Target, dissimilatory sulfite reductase (desulfoviridin) alpha/beta subunit from Arthrobacter: MIKRHSDVVLEVTAHDPDTIENDLNTAVEIAREHAVKESRHGILVTQHGFTRYTVAISRDVPFGQTLERRELPASPLAKTESGS

Starting antibody Fv: VH: DVQLQESGPSLVKPSQTLSLTCSVTGDSIARGAWSWIRKFPGNRLEYMGFVNPYDRTVYNPSLKSRISITRDTSKNQYYLDLNSVTTEDTATYYCANFLFEYWGQGTLVTVSA VL: DIVLTQSPATLSVTPGNSVSLSCRASQSVDDLLHWYQQKSHESPRLLIKYATERMSGIPSRFSGSGSGTDFTLSINSVETEDFGMYFCQQLASANQTFGGGTKLEIK

Computed backbone of the complex, before any changes:
Amino acid sequence: MIKRHSDVVLEVTAHDPDTIENDLNTAVEIAREHAVKESRHGILVTQHGFTRYTVAISRDVPFGQTLERRELPASPLAKTESGS
Amino acid sequence: DVQLQESGPSLVKPSQTLSLTCSVTGDSIARGAWSWIRKFPGNRLEYMGFVNPYDRTVYNPSLKSRISITRDTSKNQYYLDLNSVTTEDTATYYCANFLFEYWGQGTLVTVSA
Amino acid sequence: DIVLTQSPATLSVTPGNSVSLSCRASQSVDDLLHWYQQKSHESPRLLIKYATERMSGIPSRFSGSGSGTDFTLSINSVETEDFGMYFCQQLASANQTFGGGTKLEIK
Repeated sequence: MIKRHSDVVLEVTAHDPDTIENDLNTAVEIAREHAVKESRHGILVTQHGFTRYTVAISRDVPFGQTLERRELPASPLAKTESGS
Repeated sequence: DVQLQESGPSLVKPSQTLSLTCSVTGDSIARGAWSWIRKFPGNRLEYMGFVNPYDRTVYNPSLKSRISITRDTSKNQYYLDLNSVTTEDTATYYCANFLFEYWGQGTLVTVSA
Repeated sequence: DIVLTQSPATLSVTPGNSVSLSCRASQSVDDLLHWYQQKSHESPRLLIKYATERMSGIPSRFSGSGSGTDFTLSINSVETEDFGMYFCQQLASANQTFGGGTKLEIK
């Protein structure tokens, strides 16, 4: 499932590998359409958990590029641990 | 001004492959994602899928093994191939950009023996 | 699949009156819902994106509202050019789906 937090941030959550890949590709294209209009920044895909990702327009990514990174939470006790 | 135009056969026999071309003018297909949509008799719209700037595709699961969307940026065209068609594939086929701001005029494809 | 149910199926209206068209989703789609108009022998036309954002060139008599599962397209003071089909579409999953449509016709 794709959730749009703003024009520049989407969250993707899915239960299985085939669904998550297609939802991510769709969310990236939603973000890319906005990024092309601004012509400033690229797309950052961040993994926050096994089933949860964000897709964002990021000033740290060159326009025309999509970068991926992984920000996994710490142990099961760490529900507020990181400042990611 | 962006314009899209579908072309291809208007009649296809069952079990054959339906092949359509979308010709795009006024913008480069290299920069965006491009979609195919169809409208069945009775006004039901179905999203078929898209191809993106890196040739990645997303397909409607109901069409998964039968559908292929490809592109040729040197011709500014993208394509739909739908394999093993049946009479249930009779529809008006549209090409459109990802946000559906620009649509082709549509082409009716009839699948009949 | 996320099922979008549009109601009513047909809406007869005298020009100048206002109408509301309903789209209900089988599960939450947040604001990832678009509205289209399709007149006879024409391609669909994007009216409203992301539930509430009117596209450039669309008259201000068109407005969208709702979030989650219940969405409304409102047309204030219907004009004769507004008659035709109206569809909602969801993008909350890669398996994008459309509603069955509402036909707006002259009374």

All structures and binding changes described here are computational predictions, not laboratory observations.

## Mutant 1

VH V58G (numbering runs sequentially along each chain) removes a CDR-H2 side chain that rests against target N22. The mutant is predicted to bind worse than the starting design, which remains the baseline. G58 hardly reaches N22. The VH T57 backbone gains a hydrogen bond to target N25 and VL D31 settles against target R4, but these apparently do not make up for the valine.

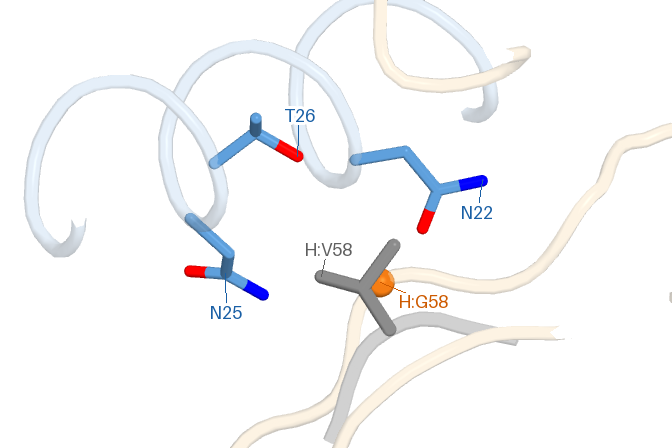
VH V58G beside target N22, N25 and T26, with the old side chain in gray, the new residue in orange and the target in blue. In every panel, a dashed line is a polar contact in that particular model; only those that persist from model to model count as bonds in the text.

## Mutant 2

VL A92L enlarges a CDR-L3 residue whose backbone hydrogen-bonds to that of target I2. Predicted affinity is lower. The leucine keeps the bond and adds packing against target M1 and I2, so the contacts do not explain the loss.

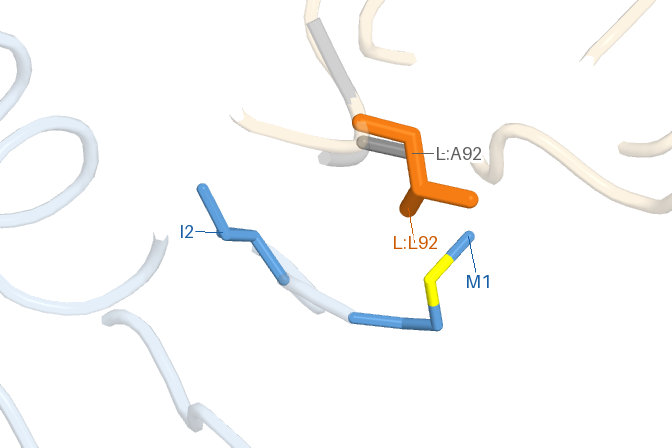
VL A92L beside target M1 and I2.

## Mutant 3

VH F50Y, Y54H and L99I come together. In the baseline, F50 lies against target N25, T26 and E29, Y54 hydrogen-bonds to the target G64 backbone, and L99 contacts target E33. This is expected to be a far weaker binder. No reliable pose emerges, so the responsible swap is unknown, though the added hydroxyl at VH 50 could crowd the target helix.

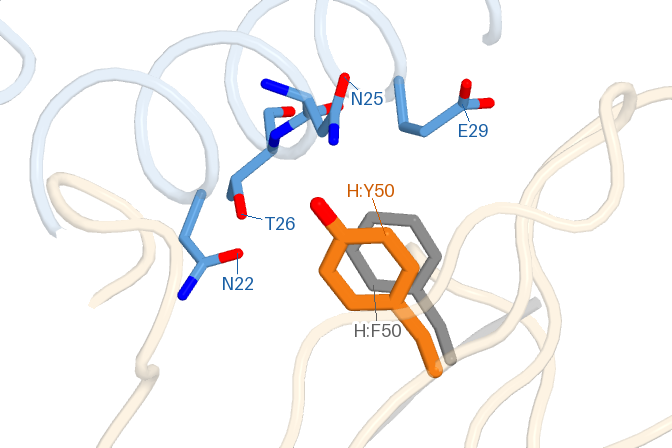
VH F50Y overlaid on the baseline pose, near target N25, T26 and E29.

## Mutant 4

VH L99F replaces the leucine against target E33, and VL L32I the one against target I2 and R4. The pair is predicted to diminish binding sharply, and the complex cannot be placed with confidence. Both swaps stay hydrophobic, which suggests that shape matters at one or both sites.

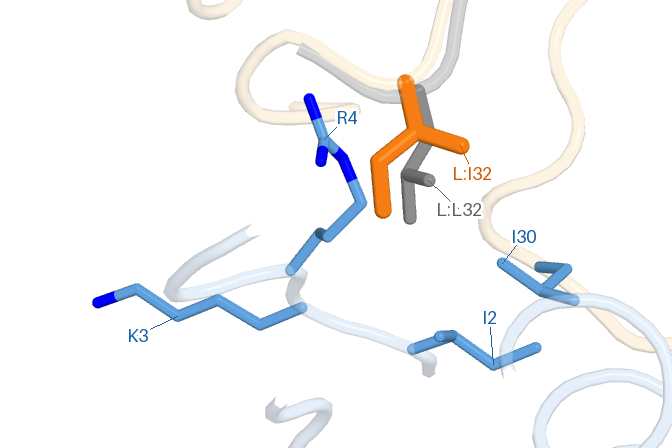
VL L32I overlaid on the baseline pose, near target I2 and R4.

## Mutant 5

VH V58P alters the contact with target N22, while VL L91A shortens a leucine that grazes target I2 and I30. Predicted affinity is much lower, with no dependable pose. Proline may distort the CDR-H2 backbone, or alanine may leave a hydrophobic gap.

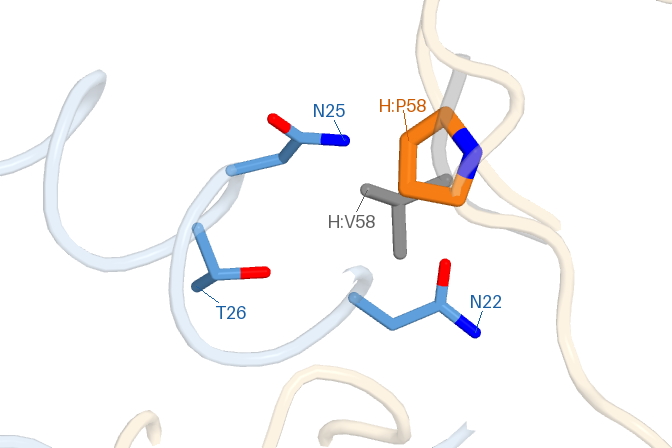
VH V58P overlaid on the baseline pose, near target N22, N25 and T26.

## Mutant 6

VH F50E replaces the ring lying on target N25, T26 and E29, and VL Y50I the ring against target R4. The mutant is predicted to bind far worse. Its pose is uncertain, but a glutamate beside target E29 would probably be repelled, and both swaps give up a flat packing surface.

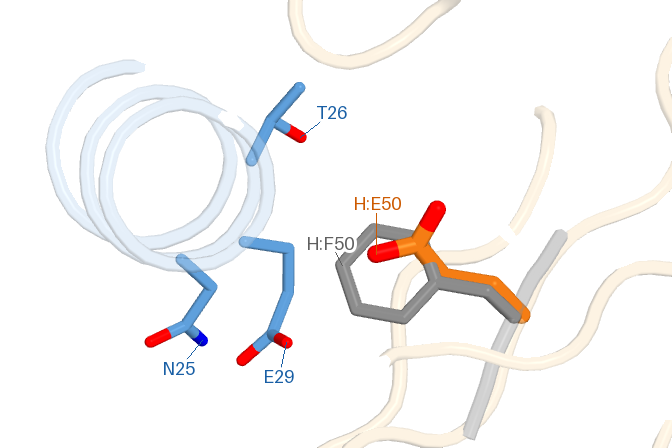
VH F50E overlaid on the baseline pose, near target N25, T26 and E29.

## Mutant 7

VH P53W and VL A92W put tryptophans where proline contacts target R32 and alanine pairs with the target I2 backbone. A much weaker binder is expected. No trustworthy pose is found; possibly one or both rings are too bulky for these sites.

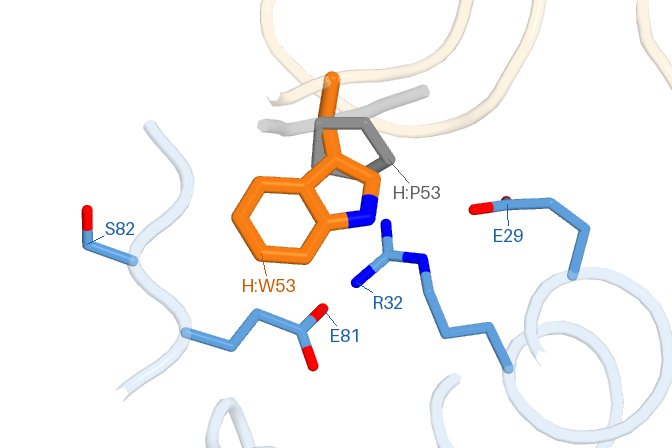
VH P53W shown with target E29 and R32.

## Mutant 8

VH Y54D accompanies VL L91M and A94S. Beforehand, Y54 hydrogen-bonds to the target G64 backbone, L91 skims target I2 and I30, and A94 touches target N22 while its backbone bonds to target D23. The combination is predicted to boost binding and becomes the baseline.

VL M91 now packs against target I30. VL S94 keeps the alanine's contacts and adds packing and a side-chain hydrogen bond with target D23. VH D54 loses the G64 bond and only brushes target R32. The gain likely comes from VL, where flexible methionine reaches a hydrophobic side chain and a small hydroxyl suits a carboxylate, but this mutant alone cannot separate the swaps.

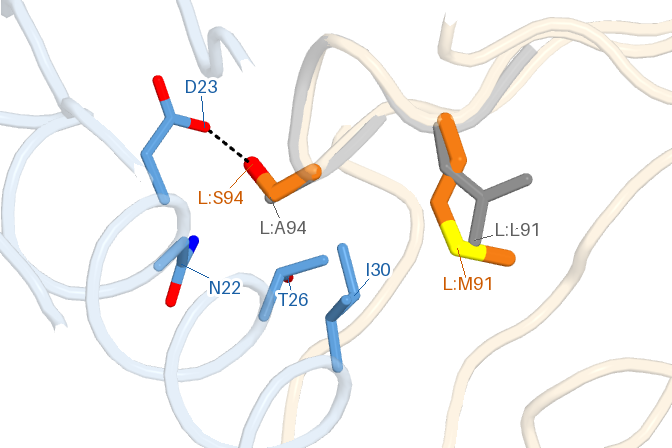
VL A94S and L91M beside target N22, D23, T26 and I30.

## Mutant 9

VH A33R replaces an alanine tucked against target E29, and VL S28V a serine in marginal contact with target M1. Predicted affinity is far lower.

VH R33 forms a salt bridge with target E29 but sits near the positive target R32. VH N52 loses its hydrogen bond to E29, and VH F50 its packing against target T26 and E29. Salt bridges appear from VH K64 to target D18 and from VL K49 to target E33, and VL D30 bonds to the target R4 backbone. Repulsion and the disturbed fit around E29 probably outweigh these gains.

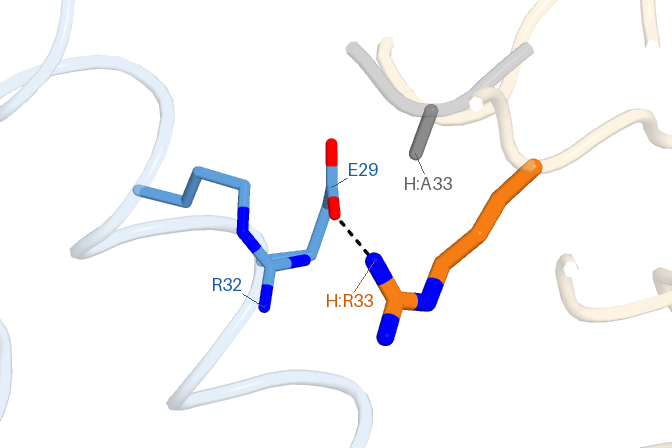
VH A33R beside target E29 and R32.

## Mutant 10

VL L32Y enlarges the residue against target I2 and R4, and VL S93G removes a side chain that grazes target M1 and D23. Together they are predicted to diminish binding greatly, and the pose is unresolved. Tyrosine may not fit, or glycine may loosen CDR-L3.

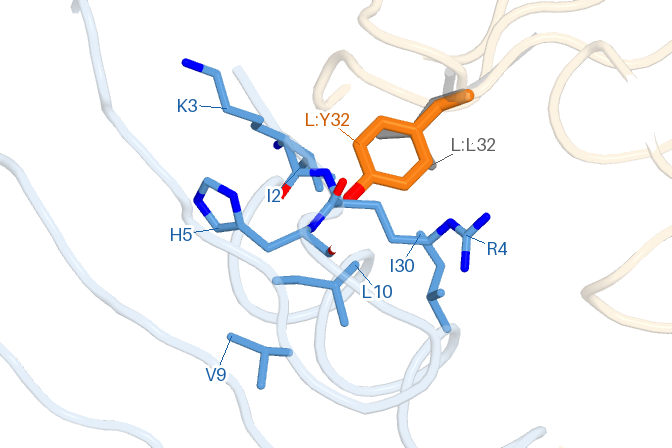
VL L32Y overlaid on the baseline pose, near target I2, K3 and R4.

## Mutant 11

VH F50L, VH V58I and VL L32M change the packing against the target's N25, T26 and E29, its N22, and its I2 and R4, respectively. The result is expected to be a far weaker binder. With no reliable pose the cause is unclear, though hydrophobicity alone again seems insufficient.

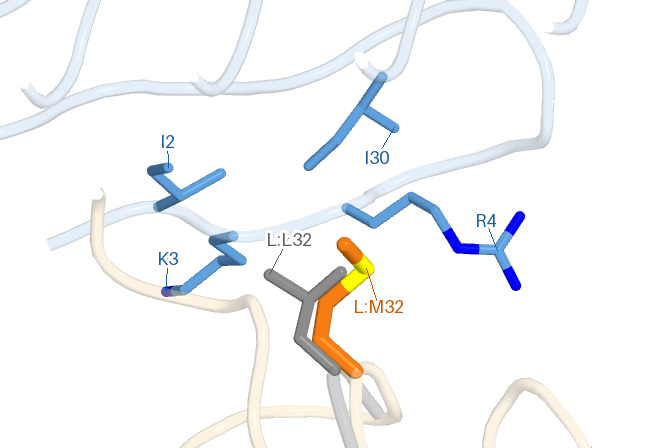
VL L32M overlaid on the baseline pose, near target I2, R4 and I30.

## Mutant 12

VH D54Y restores the original tyrosine in place of an aspartate that only brushes target R32. This mutant is predicted to bind better and becomes the baseline, differing from the start only by VL L91M and A94S. That pair therefore appears to account for the earlier gain.

Y54 lightly touches target R32, G64 and T66 without regaining its hydrogen bond. The ring may cover this edge better than a carboxylate, but such faint contacts explain little.

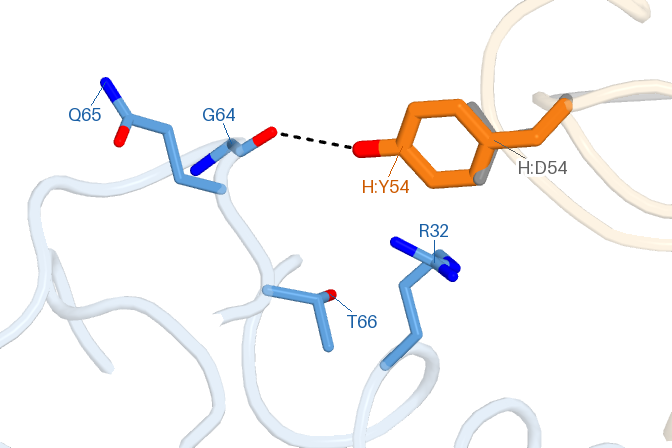
VH D54Y beside target R32, G64 and T66.

## Mutant 13

VL L32S puts a small polar residue in place of the leucine against target I2 and R4. Predicted affinity is lower. Serine makes no lasting contact with the target, so this lone swap suggests that the leucine's nonpolar packing matters.

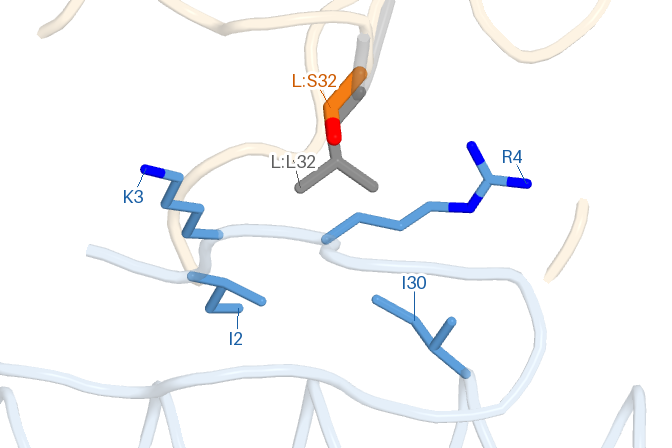
VL L32S beside target I2 and R4.

## Mutant 14

VH R56H, VL Q27I and VL S93H alter the fringe, where R56 skims target N25, Q27 target M1, and S93 target M1 and D23. Predicted affinity is essentially unchanged, and the swaps are not kept. VL I27 and H93 both pack against M1, while VH H56 stays marginal. Packing on a possibly mobile chain end may be worth little.

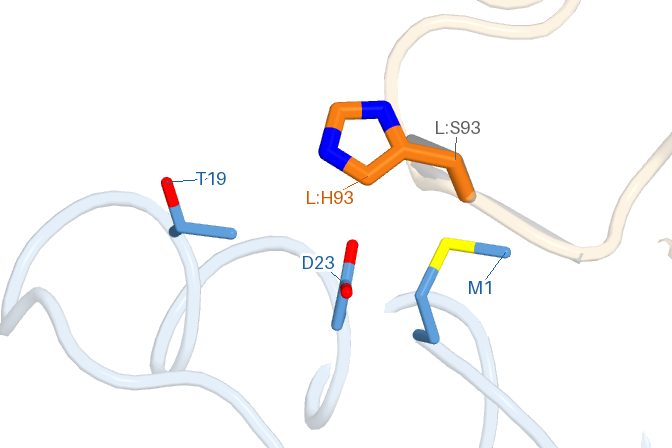
VL S93H beside target M1, T19 and D23.

## Mutant 15

VH R31Y and G32R change neighboring CDR-H1 residues, neither in steady contact with the target. The pair is predicted to boost binding and joins the baseline. VH R32 forms a salt bridge with target E33, while VH Y31 grazes target R32 and V36. The salt bridge is the likeliest reason, although removing the positive charge at VH 31 may also help, and neither swap is tested alone.

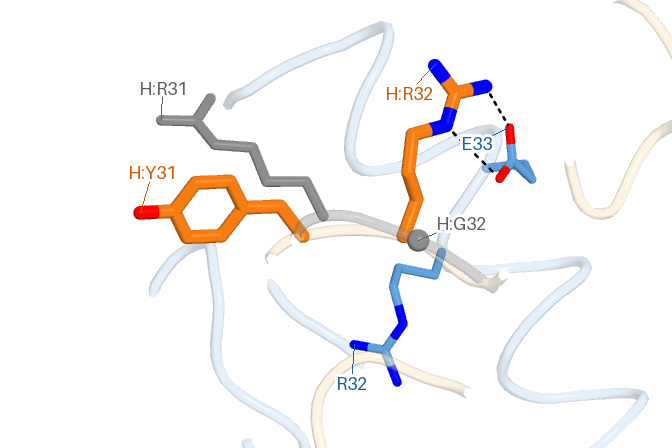
VH G32R and R31Y beside target R32 and E33.

## Mutant 16

VH N52M replaces an asparagine hydrogen-bonded to target E29. VL S94T adds a methyl to the serine that touches target N22 and bonds to D23. The mutant is predicted to bind much worse, so the baseline stands. No dependable pose emerges; methionine cannot supply the asparagine's hydrogen bond, and threonine may crowd D23.

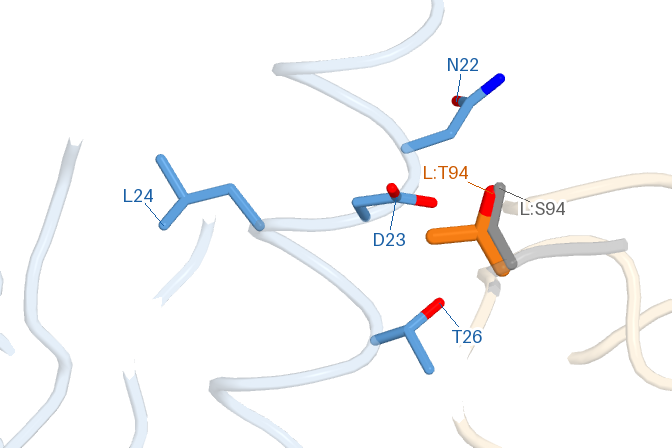
VL S94T overlaid on the baseline pose, near target N22 and D23.

## The resulting design

The best design is mutant 15, which carries VH R31Y and G32R with VL L91M and A94S. It is predicted to bind far better than the start, with a confidently modelled interface.

Final sequence: VH: DVQLQESGPSLVKPSQTLSLTCSVTGDSIAYRAWSWIRKFPGNRLEYMGFVNPYDRTVYNPSLKSRISITRDTSKNQYYLDLNSVTTEDTATYYCANFLFEYWGQGTLVTVSA VL: DIVLTQSPATLSVTPGNSVSLSCRASQSVDDLLHWYQQKSHESPRLLIKYATERMSGIPSRFSGSGSGTDFTLSINSVETEDFGMYFCQQMASSNQTFGGGTKLEIK

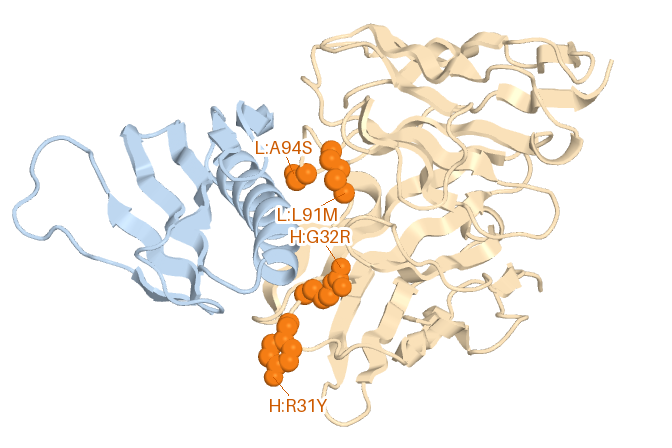
The final complex, with the target in pale blue, the binder in pale orange and side chains that differ from the start as orange spheres.

## What the target wants

The predictions favor a fitted partner for each acidic residue on the contacted face of the target helix: a small hydroxyl at VL 94 for D23, an amide at VH 52 for E29, and arginine at VH 32 for E33. Nonpolar packing surrounds these, from aromatic VH F50 and F98, small VH A33, and VH P53, V58 and L99, with VL M91 reaching target I30. At VH 54, tyrosine is preferred to aspartate.

Along the target's N-terminal strand, the favored design keeps VL L32 against I2 and R4, and the VL A92 backbone bond to I2. Acidic VL D31 and E53 and aromatic VL Y50 surround target R4.

The predictions argue against stripping the packing at VH 58 or VL 32, or enlarging VL 92, and extra packing on target M1 shows no benefit. Charge at VH 33 or 50, loss of the VH 52 amide, and even conservative reshaping of the main packing residues also look unfavorable, though that evidence comes from combined swaps.